The binder covers a patch on a nuclear transport factor 2 family protein from Actinomycetes, where a strand runs into an acidic loop, with a helix nearby. The binder is a 117-residue nanobody. All structures and binding effects here are computed, not measured in a laboratory.

Target sequence: MPHLSIDDVLTRRRDLTLNRDADGLAELYAPDAVIEMPFAGPPGSPMRLTGREAIRAYTRKVVESPVRVKRYEVAACHWTDDPEVVVLEMRAEVTPNAVGHSITATSIQVLRIKDGQIVLFRDYANPRIQDELAAQQ

Starting nanobody: EVQLVESGGGLVQPGGSLTLSCAASGFTFSSYHMAWYRQAPGKKRELVAFISNSGRTNYMDSVKGRFTISRDNAKNSVYLQMNSLRAEDTAVYYCAARNPTSISASWGQGTLVTVSS

Here is the predicted structure of the unmutated complex.
Amino acid sequence: MPHLSIDDVLTRRRDLTLNRDADGLAELYAPDAVIEMPFAGPPGSPMRLTGREAIRAYTRKVVESPVRVKRYEVAACHWTDDPEVVVLEMRAEVTPNAVGHSITATSIQVLRIKDGQIVLFRDYANPRIQDELAAQQ
Amino acid sequence: EVQLVESGGGLVQPGGSLTLSCAASGFTFSSYHMAWYRQAPGKKRELVAFISNSGRTNYMDSVKGRFTISRDNAKNSVYLQMNSLRAEDTAVYYCAARNPTSISASWGQGTLVTVSS
Repeated sequence: MPHLSIDDVLTRRRDLTLNRDADGLAELYAPDAVIEMPFAGPPGSPMRLTGREAIRAYTRKVVESPVRVKRYEVAACHWTDDPEVVVLEMRAEVTPNAVGHSITATSIQVLRIKDGQIVLFRDYANPRIQDELAAQQ
Repeated sequence: EVQLVESGGGLVQPGGSLTLSCAASGFTFSSYHMAWYRQAPGKKRELVAFISNSGRTNYMDSVKGRFTISRDNAKNSVYLQMNSLRAEDTAVYYCAARNPTSISASWGQGTLVTVSS
């Protein structure tokens, strides 16, 4: 059976994000996968989620919020000399709720993908986006 | 158009050796990362060996010390020297080419390697 290539993993992640499928998103991760968000939380105290089930719990909280992701695209892709590691410039269009005005959200994402599963997702998301979404309220 | 043509597969006894070759055309070969993948029946396609556009190499653990990837940018070719072959190395071997700025890789059609007594 063919396994997921990295581009298949990224395509599935986009589709699952747009469909707000938290359990499907969690299944893209290895059981011991890690999400890091260096700009989430106070300076010098980055947010870290360890394990697929912690990631599932987090993702469920995200999809329960009123925020909607309207587009989620790779704006640029940079393969490294490590075949498991890719750096992505991500662009998303998000609204604070179903009727709010779109904001462009950006991030730099470092991903390690092994055997068709995400093992590490380090998301350097623009921390100002939450403030911009709240300002629409 | 990217074209990748593998050759060198065949039947070999355990402990034997084979050299796989991949001839590339349709792109600036020296700019691309190159790799060999393999897929055995009923198993996932897996990365066997990788060589970056700068010549840095990476190998799956089970082939380290037995397999060597190399590239010849003047001949637009990548090679896989396979030594000390084992039955578990039996698979279709695929050449892959990746532009560092493209999500997708390009693939050859594969060459069968069978390791059997």

The nanobody's CDR2 loop lies against target D81 and P83, while CDR1 reaches the backbone of target T80. CDR3 meets the target's strand at V74, C77 and W79, and its helix at D7. Every substitution is made in the running best nanobody, initially this starting design.

## S52T and A105E

Does binding get worse or better with S52T and A105E?

Prediction: Worse, most likely.

Binder S52 in CDR2 rests against target D81, while A105 in CDR3 has no steady partner. The mutant adds a methyl group at one site and a negative charge at the other. It cannot be placed reliably, leaving the cause unclear.

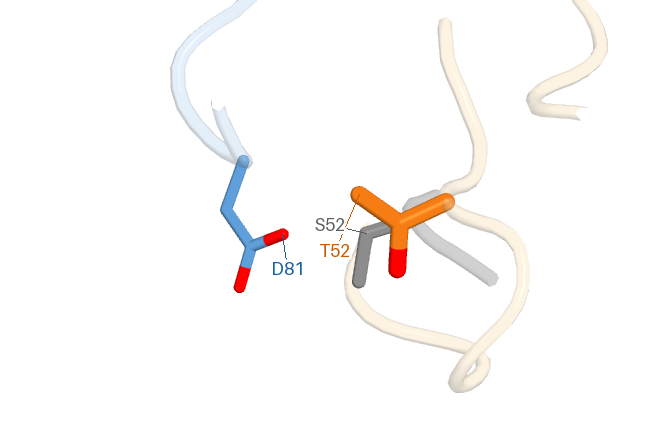
S52T beside target D81, with the old side chain gray, the new one orange and target residues blue. Dashes in these pictures mark polar contacts in a single prediction; the text counts only contacts that most of the models share.

## F50R

Does the F50R mutant retain less affinity than the running best?

Prediction: Yes, far less.

Binder F50 in CDR2 lays its ring against target D81 and P83. Arginine might seem suited to an acidic loop, but no convincing complex emerges. Packing may matter more here than opposite charge.

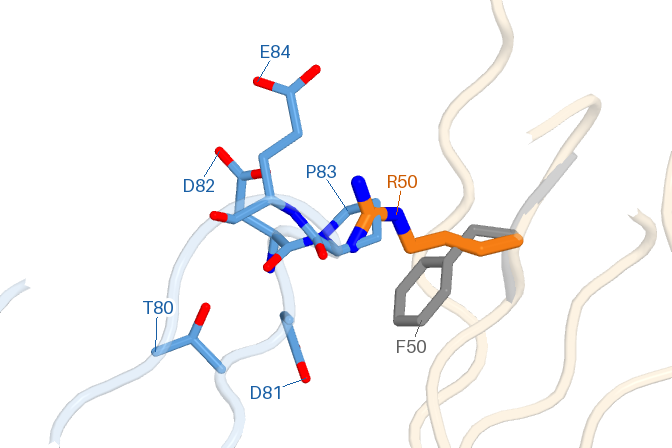
F50R overlaid on the earlier pose, with target T80 through E84.

## H33Y and I103V

What do H33Y and I103V do to affinity?

Prediction: They lower it.

Binder H33 hydrogen-bonds to the backbone of target T80, and binder I103 nestles against target D7, V74 and C77. Tyrosine could disturb the bond, and the shorter valine could leave a gap. The mutant's placement is uncertain, and either could be responsible.

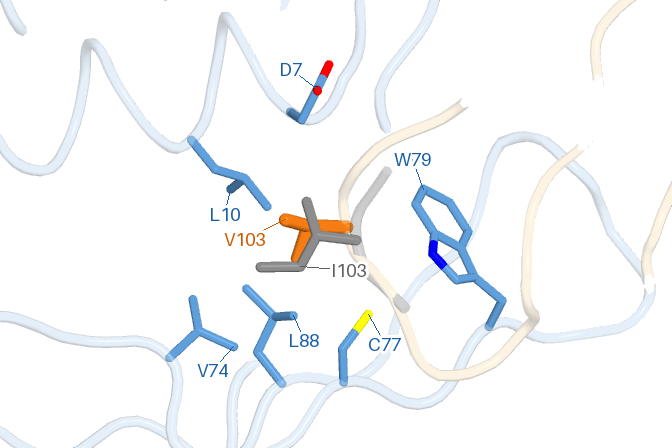
I103V among target D7, L10, V74, C77, W79 and L88.

## R98V

Is R98V likely to harm binding?

Prediction: Yes, likely very harmful.

Binder R98 in CDR3 leans on target W79. Valine is probably too short to reach that ring, and the mutant finds no dependable binding position.

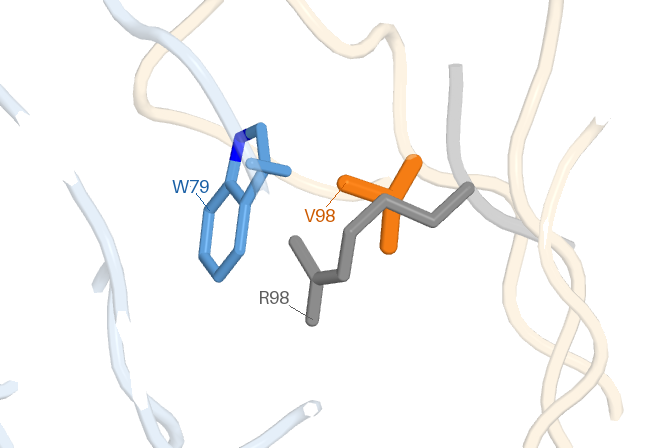
R98V next to target W79.

## F50R and P100H

How does binding shift, if at all, with F50R and P100H?

Prediction: It shifts sharply downward.

The binder again loses the ring against target D81 and P83. It also gives up the rigidity of P100 in CDR3, whose backbone hydrogen-bonds to that of target W79. No clear complex results, but since F50R fares badly alone, this says little about P100H.

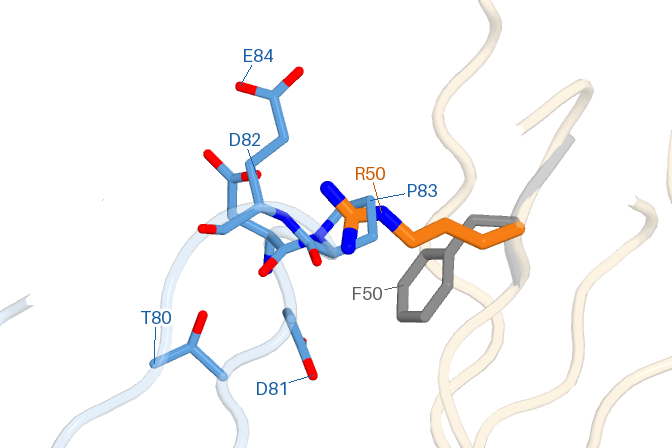
F50R superimposed on the earlier pose, near target T80 through E84.

## S52N and S104R

Is binding worse or better with S52N and S104R?

Prediction: Much worse, most likely.

Binder S52 sits against target D81, and S104 in CDR3 only grazes target D7. Both replacements are larger, so crowding is plausible, though the mutant's contacts are too uncertain to show it.

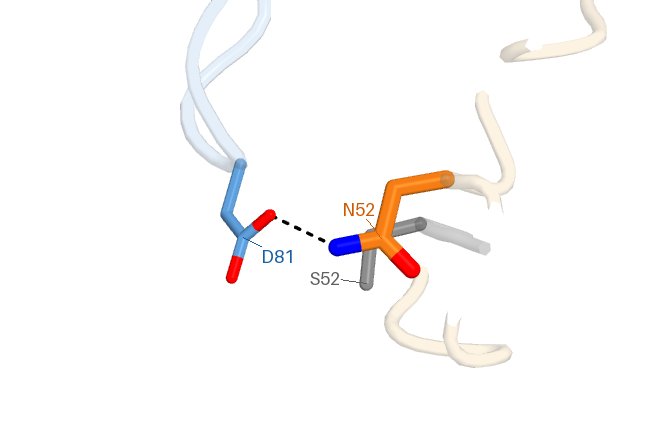
S52N beside target D81.

## F50L

Does the F50L mutant hold less affinity than the running best?

Prediction: Yes, it holds much less.

Leucine keeps the position hydrophobic, yet the nanobody has no well-defined seat on the target. This suggests that the surface at target D81 and P83 prefers a flat ring to a branched chain.

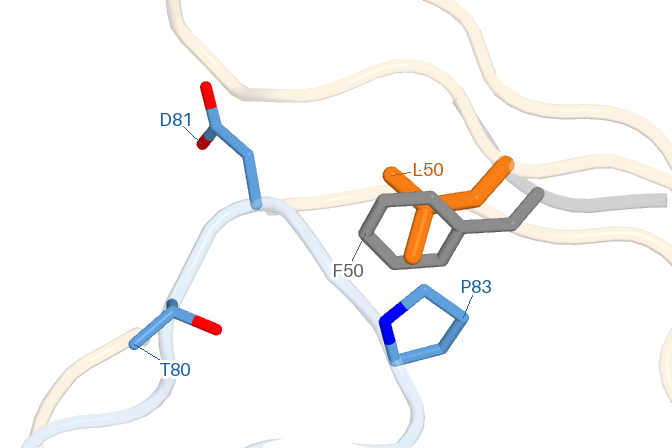
F50L with target T80, D81 and P83.

## F50K

What does F50K do to affinity?

Prediction: It lowers it greatly.

Lysine, like arginine, puts a flexible, positive chain where a ring meets target D81 and P83. The binding position is again unresolved, consistent with a need for the ring's shape.

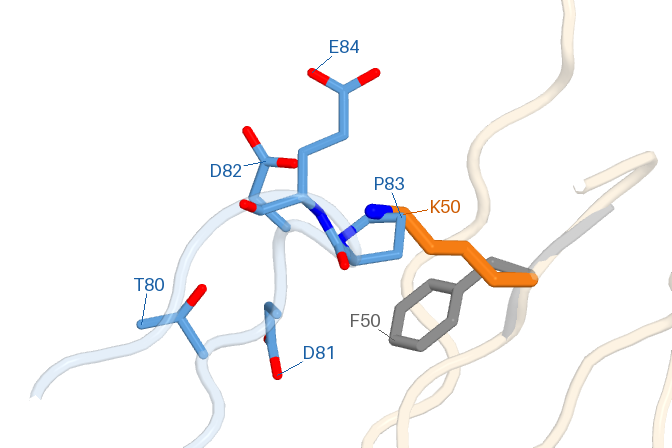
F50K laid over the earlier pose, with target T80 through E84.

## S52D and I103D

Are S52D and I103D likely to hurt binding?

Prediction: Yes, likely by a wide margin.

Binder S52 adjoins target D81, and binder I103 adjoins target D7, so both new aspartates risk repulsion. I103D also removes a hydrophobic partner for target V74 and C77. These are inferences, as the mutant yields no trustworthy complex.

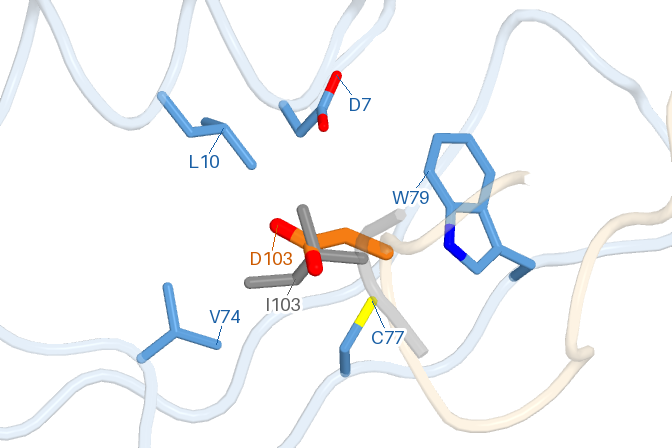
I103D overlaid on the earlier pose, among target D7, L10, V74, C77 and W79.

## N58T and N99D

Which way, if any, does binding shift with N58T and N99D?

Prediction: It shifts upward.

In CDR2, T58 rests on target P83 as asparagine does. In CDR3, D99 likewise keeps only a glancing contact with target W79. Threonine's methyl may suit the proline ring, but the unchanged contacts do not explain the gain. Both substitutions enter the running best.

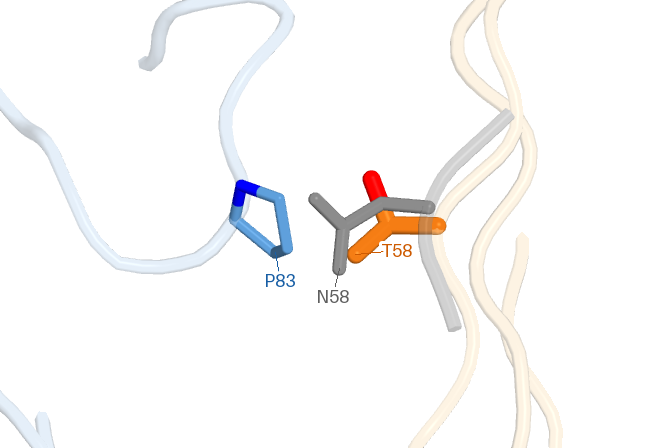
N58T against target P83.

## S52R and S54R

Does binding get worse or better with S52R and S54R?

Prediction: Far worse, most likely.

In the running best, both CDR2 serines hydrogen-bond to target D81. Arginines offer complementary charge but may be too long for such close quarters, and the mutant cannot be positioned with confidence.

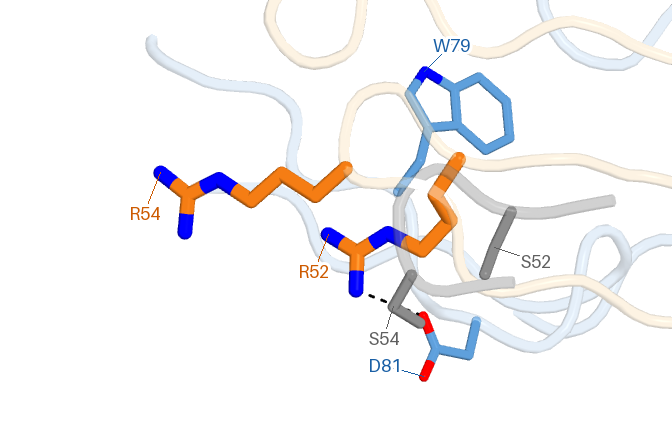
S52R and S54R near target W79 and D81.

## D99I and I103Y

Does the mutant with D99I and I103Y retain less affinity than the running best?

Prediction: Yes, far less.

Binder D99 only brushes target W79, whereas binder I103 fits against target D7, V74 and C77. Tyrosine may overfill that spot, or isoleucine at 99 may reshape CDR3. Without a reliable complex, both remain possible.

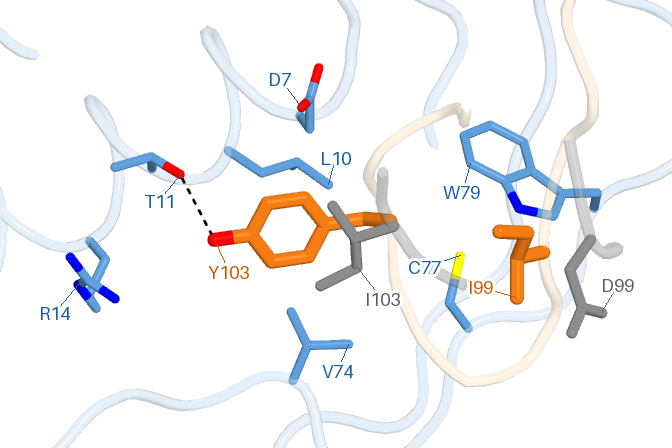
I103Y and D99I with target residues including D7, L10, V74, C77 and W79.

## F50H and S54H

What do F50H and S54H do to affinity?

Prediction: They raise it.

Binder H50 keeps a flat ring against target P83, though it drops phenylalanine's contact with target D81. Binder H54 takes over serine's hydrogen bond to that aspartate. Polar rings may suit this acidic loop, but neither substitution can claim the credit alone. Both are carried forward.

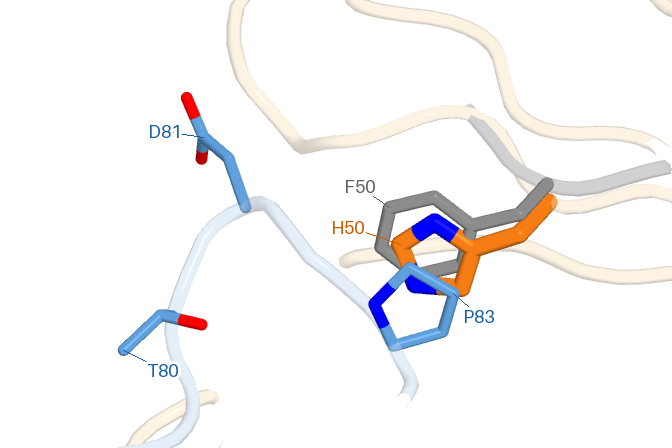
F50H with target T80, D81 and P83.

## H54N and R98F

Are H54N and R98F likely to harm binding?

Prediction: Yes, likely very harmful.

Binder H54 hydrogen-bonds to target D81, and binder R98 now forms a salt bridge with target D7 besides touching target W79. Phenylalanine cannot make that bridge, and asparagine may miss the hydrogen bond. The mutant's placement is unclear, but the result echoes R98V.

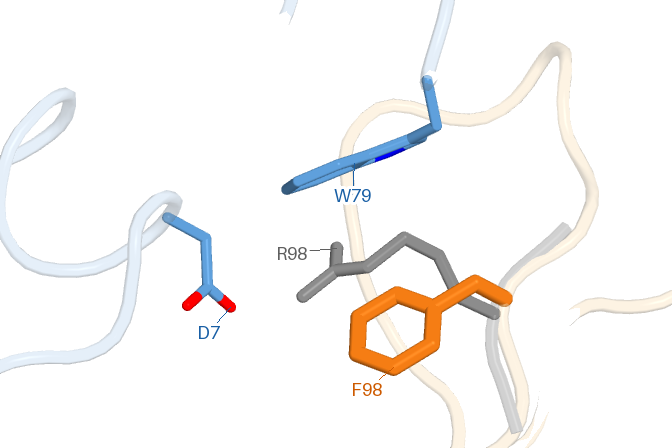
R98F near target D7 and W79.

## S102K

How does binding shift, if at all, with S102K?

Prediction: It shifts upward.

This CDR3 position hydrogen-bonds to target W79 through its backbone both before and after, so direct contacts do not explain the gain. Lysine may favor the loop's shape or attract the acidic surface from a distance. S102K joins the running best.

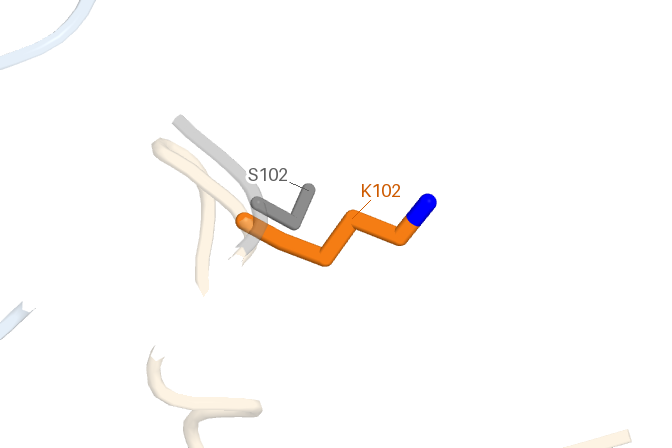
S102K, with no target residue close enough to draw.

## S52T and A105E on the updated binder

Is binding worse or better when S52T and A105E go into the current running best?

Prediction: Most likely neither.

Binder T52 still touches target D81 but loses serine's hydrogen bond, and position 105 still has no steady partner. Elsewhere, binder H33 loses its bond to the backbone of target T80, while binder R98 gains one to the backbone of target P83. These changes may roughly cancel, and the running best stays. The same pair is predicted to hurt the starting design, so context appears to matter.

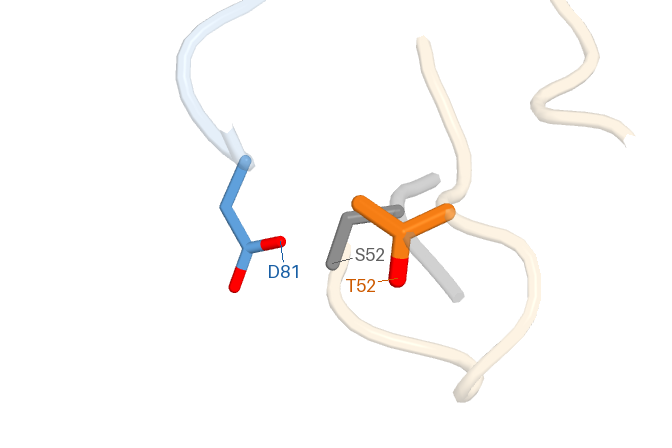
S52T beside target D81.

## H54Y and R56N

Does the mutant with H54Y and R56N retain less affinity than the running best?

Prediction: Yes, it retains less.

Binder Y54 merely skims target D81, losing histidine's hydrogen bond. Its CDR2 neighbor N56 still touches that aspartate but lacks arginine's positive charge. Either loss could account for the result, and neither substitution is kept.

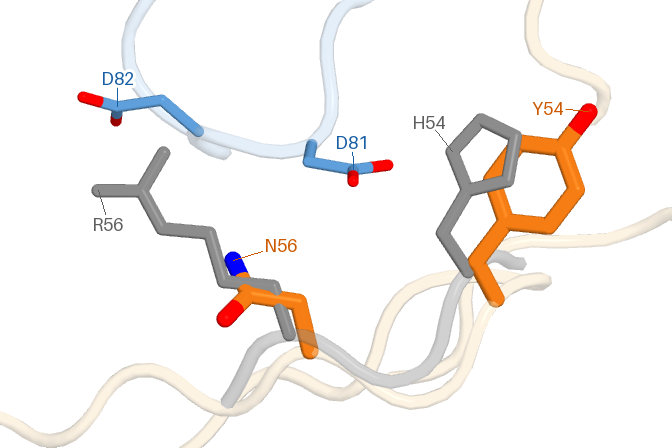
R56N and H54Y near target D81 and D82.

## What this target wants

The best design overall carries F50H, S54H, N58T, N99D and S102K. It is predicted to bind far better than the start, with moderate confidence in its modelled interface.

Final nanobody: EVQLVESGGGLVQPGGSLTLSCAASGFTFSSYHMAWYRQAPGKKRELVAHISNHGRTTYMDSVKGRFTISRDNAKNSVYLQMNSLRAEDTAVYYCAARDPTKISASWGQGTLVTVSS

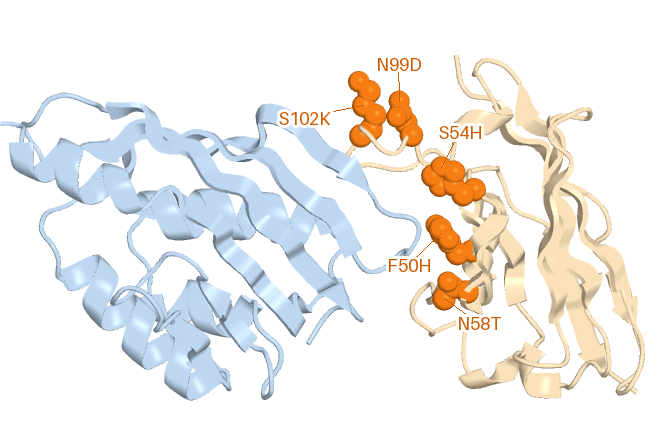
The final complex, with the target pale blue, the binder pale orange and side chains that differ from the start as orange spheres.

At the target's loop, the predictions favor surrounding D81 with hydrogen-bond donors and nearby positive charge, supplied by binder S52, H54 and R56. Target P83 is covered by binder L47, T58 and a flat ring at position 50, while binder H33 bonds to the backbone of target T80.

Along the strand and helix, they favor binder R98 against target W79, with backbone hydrogen bonds from binder P100 and K102, where lysine outperforms serine. Binder I103 provides a medium-sized hydrophobic side chain against target D7, L10, V74 and C77, and binder S104 hydrogen-bonds to target D7.

The predictions argue most directly against arginine, lysine or leucine at binder position 50 and valine at 98. Less certainly, because the evidence comes from paired substitutions, they discourage bulky or charged residues at 52 and shrinking, enlarging or charging I103. Although the patch is acidic, positive charge appears to help only where it leaves the close packing intact.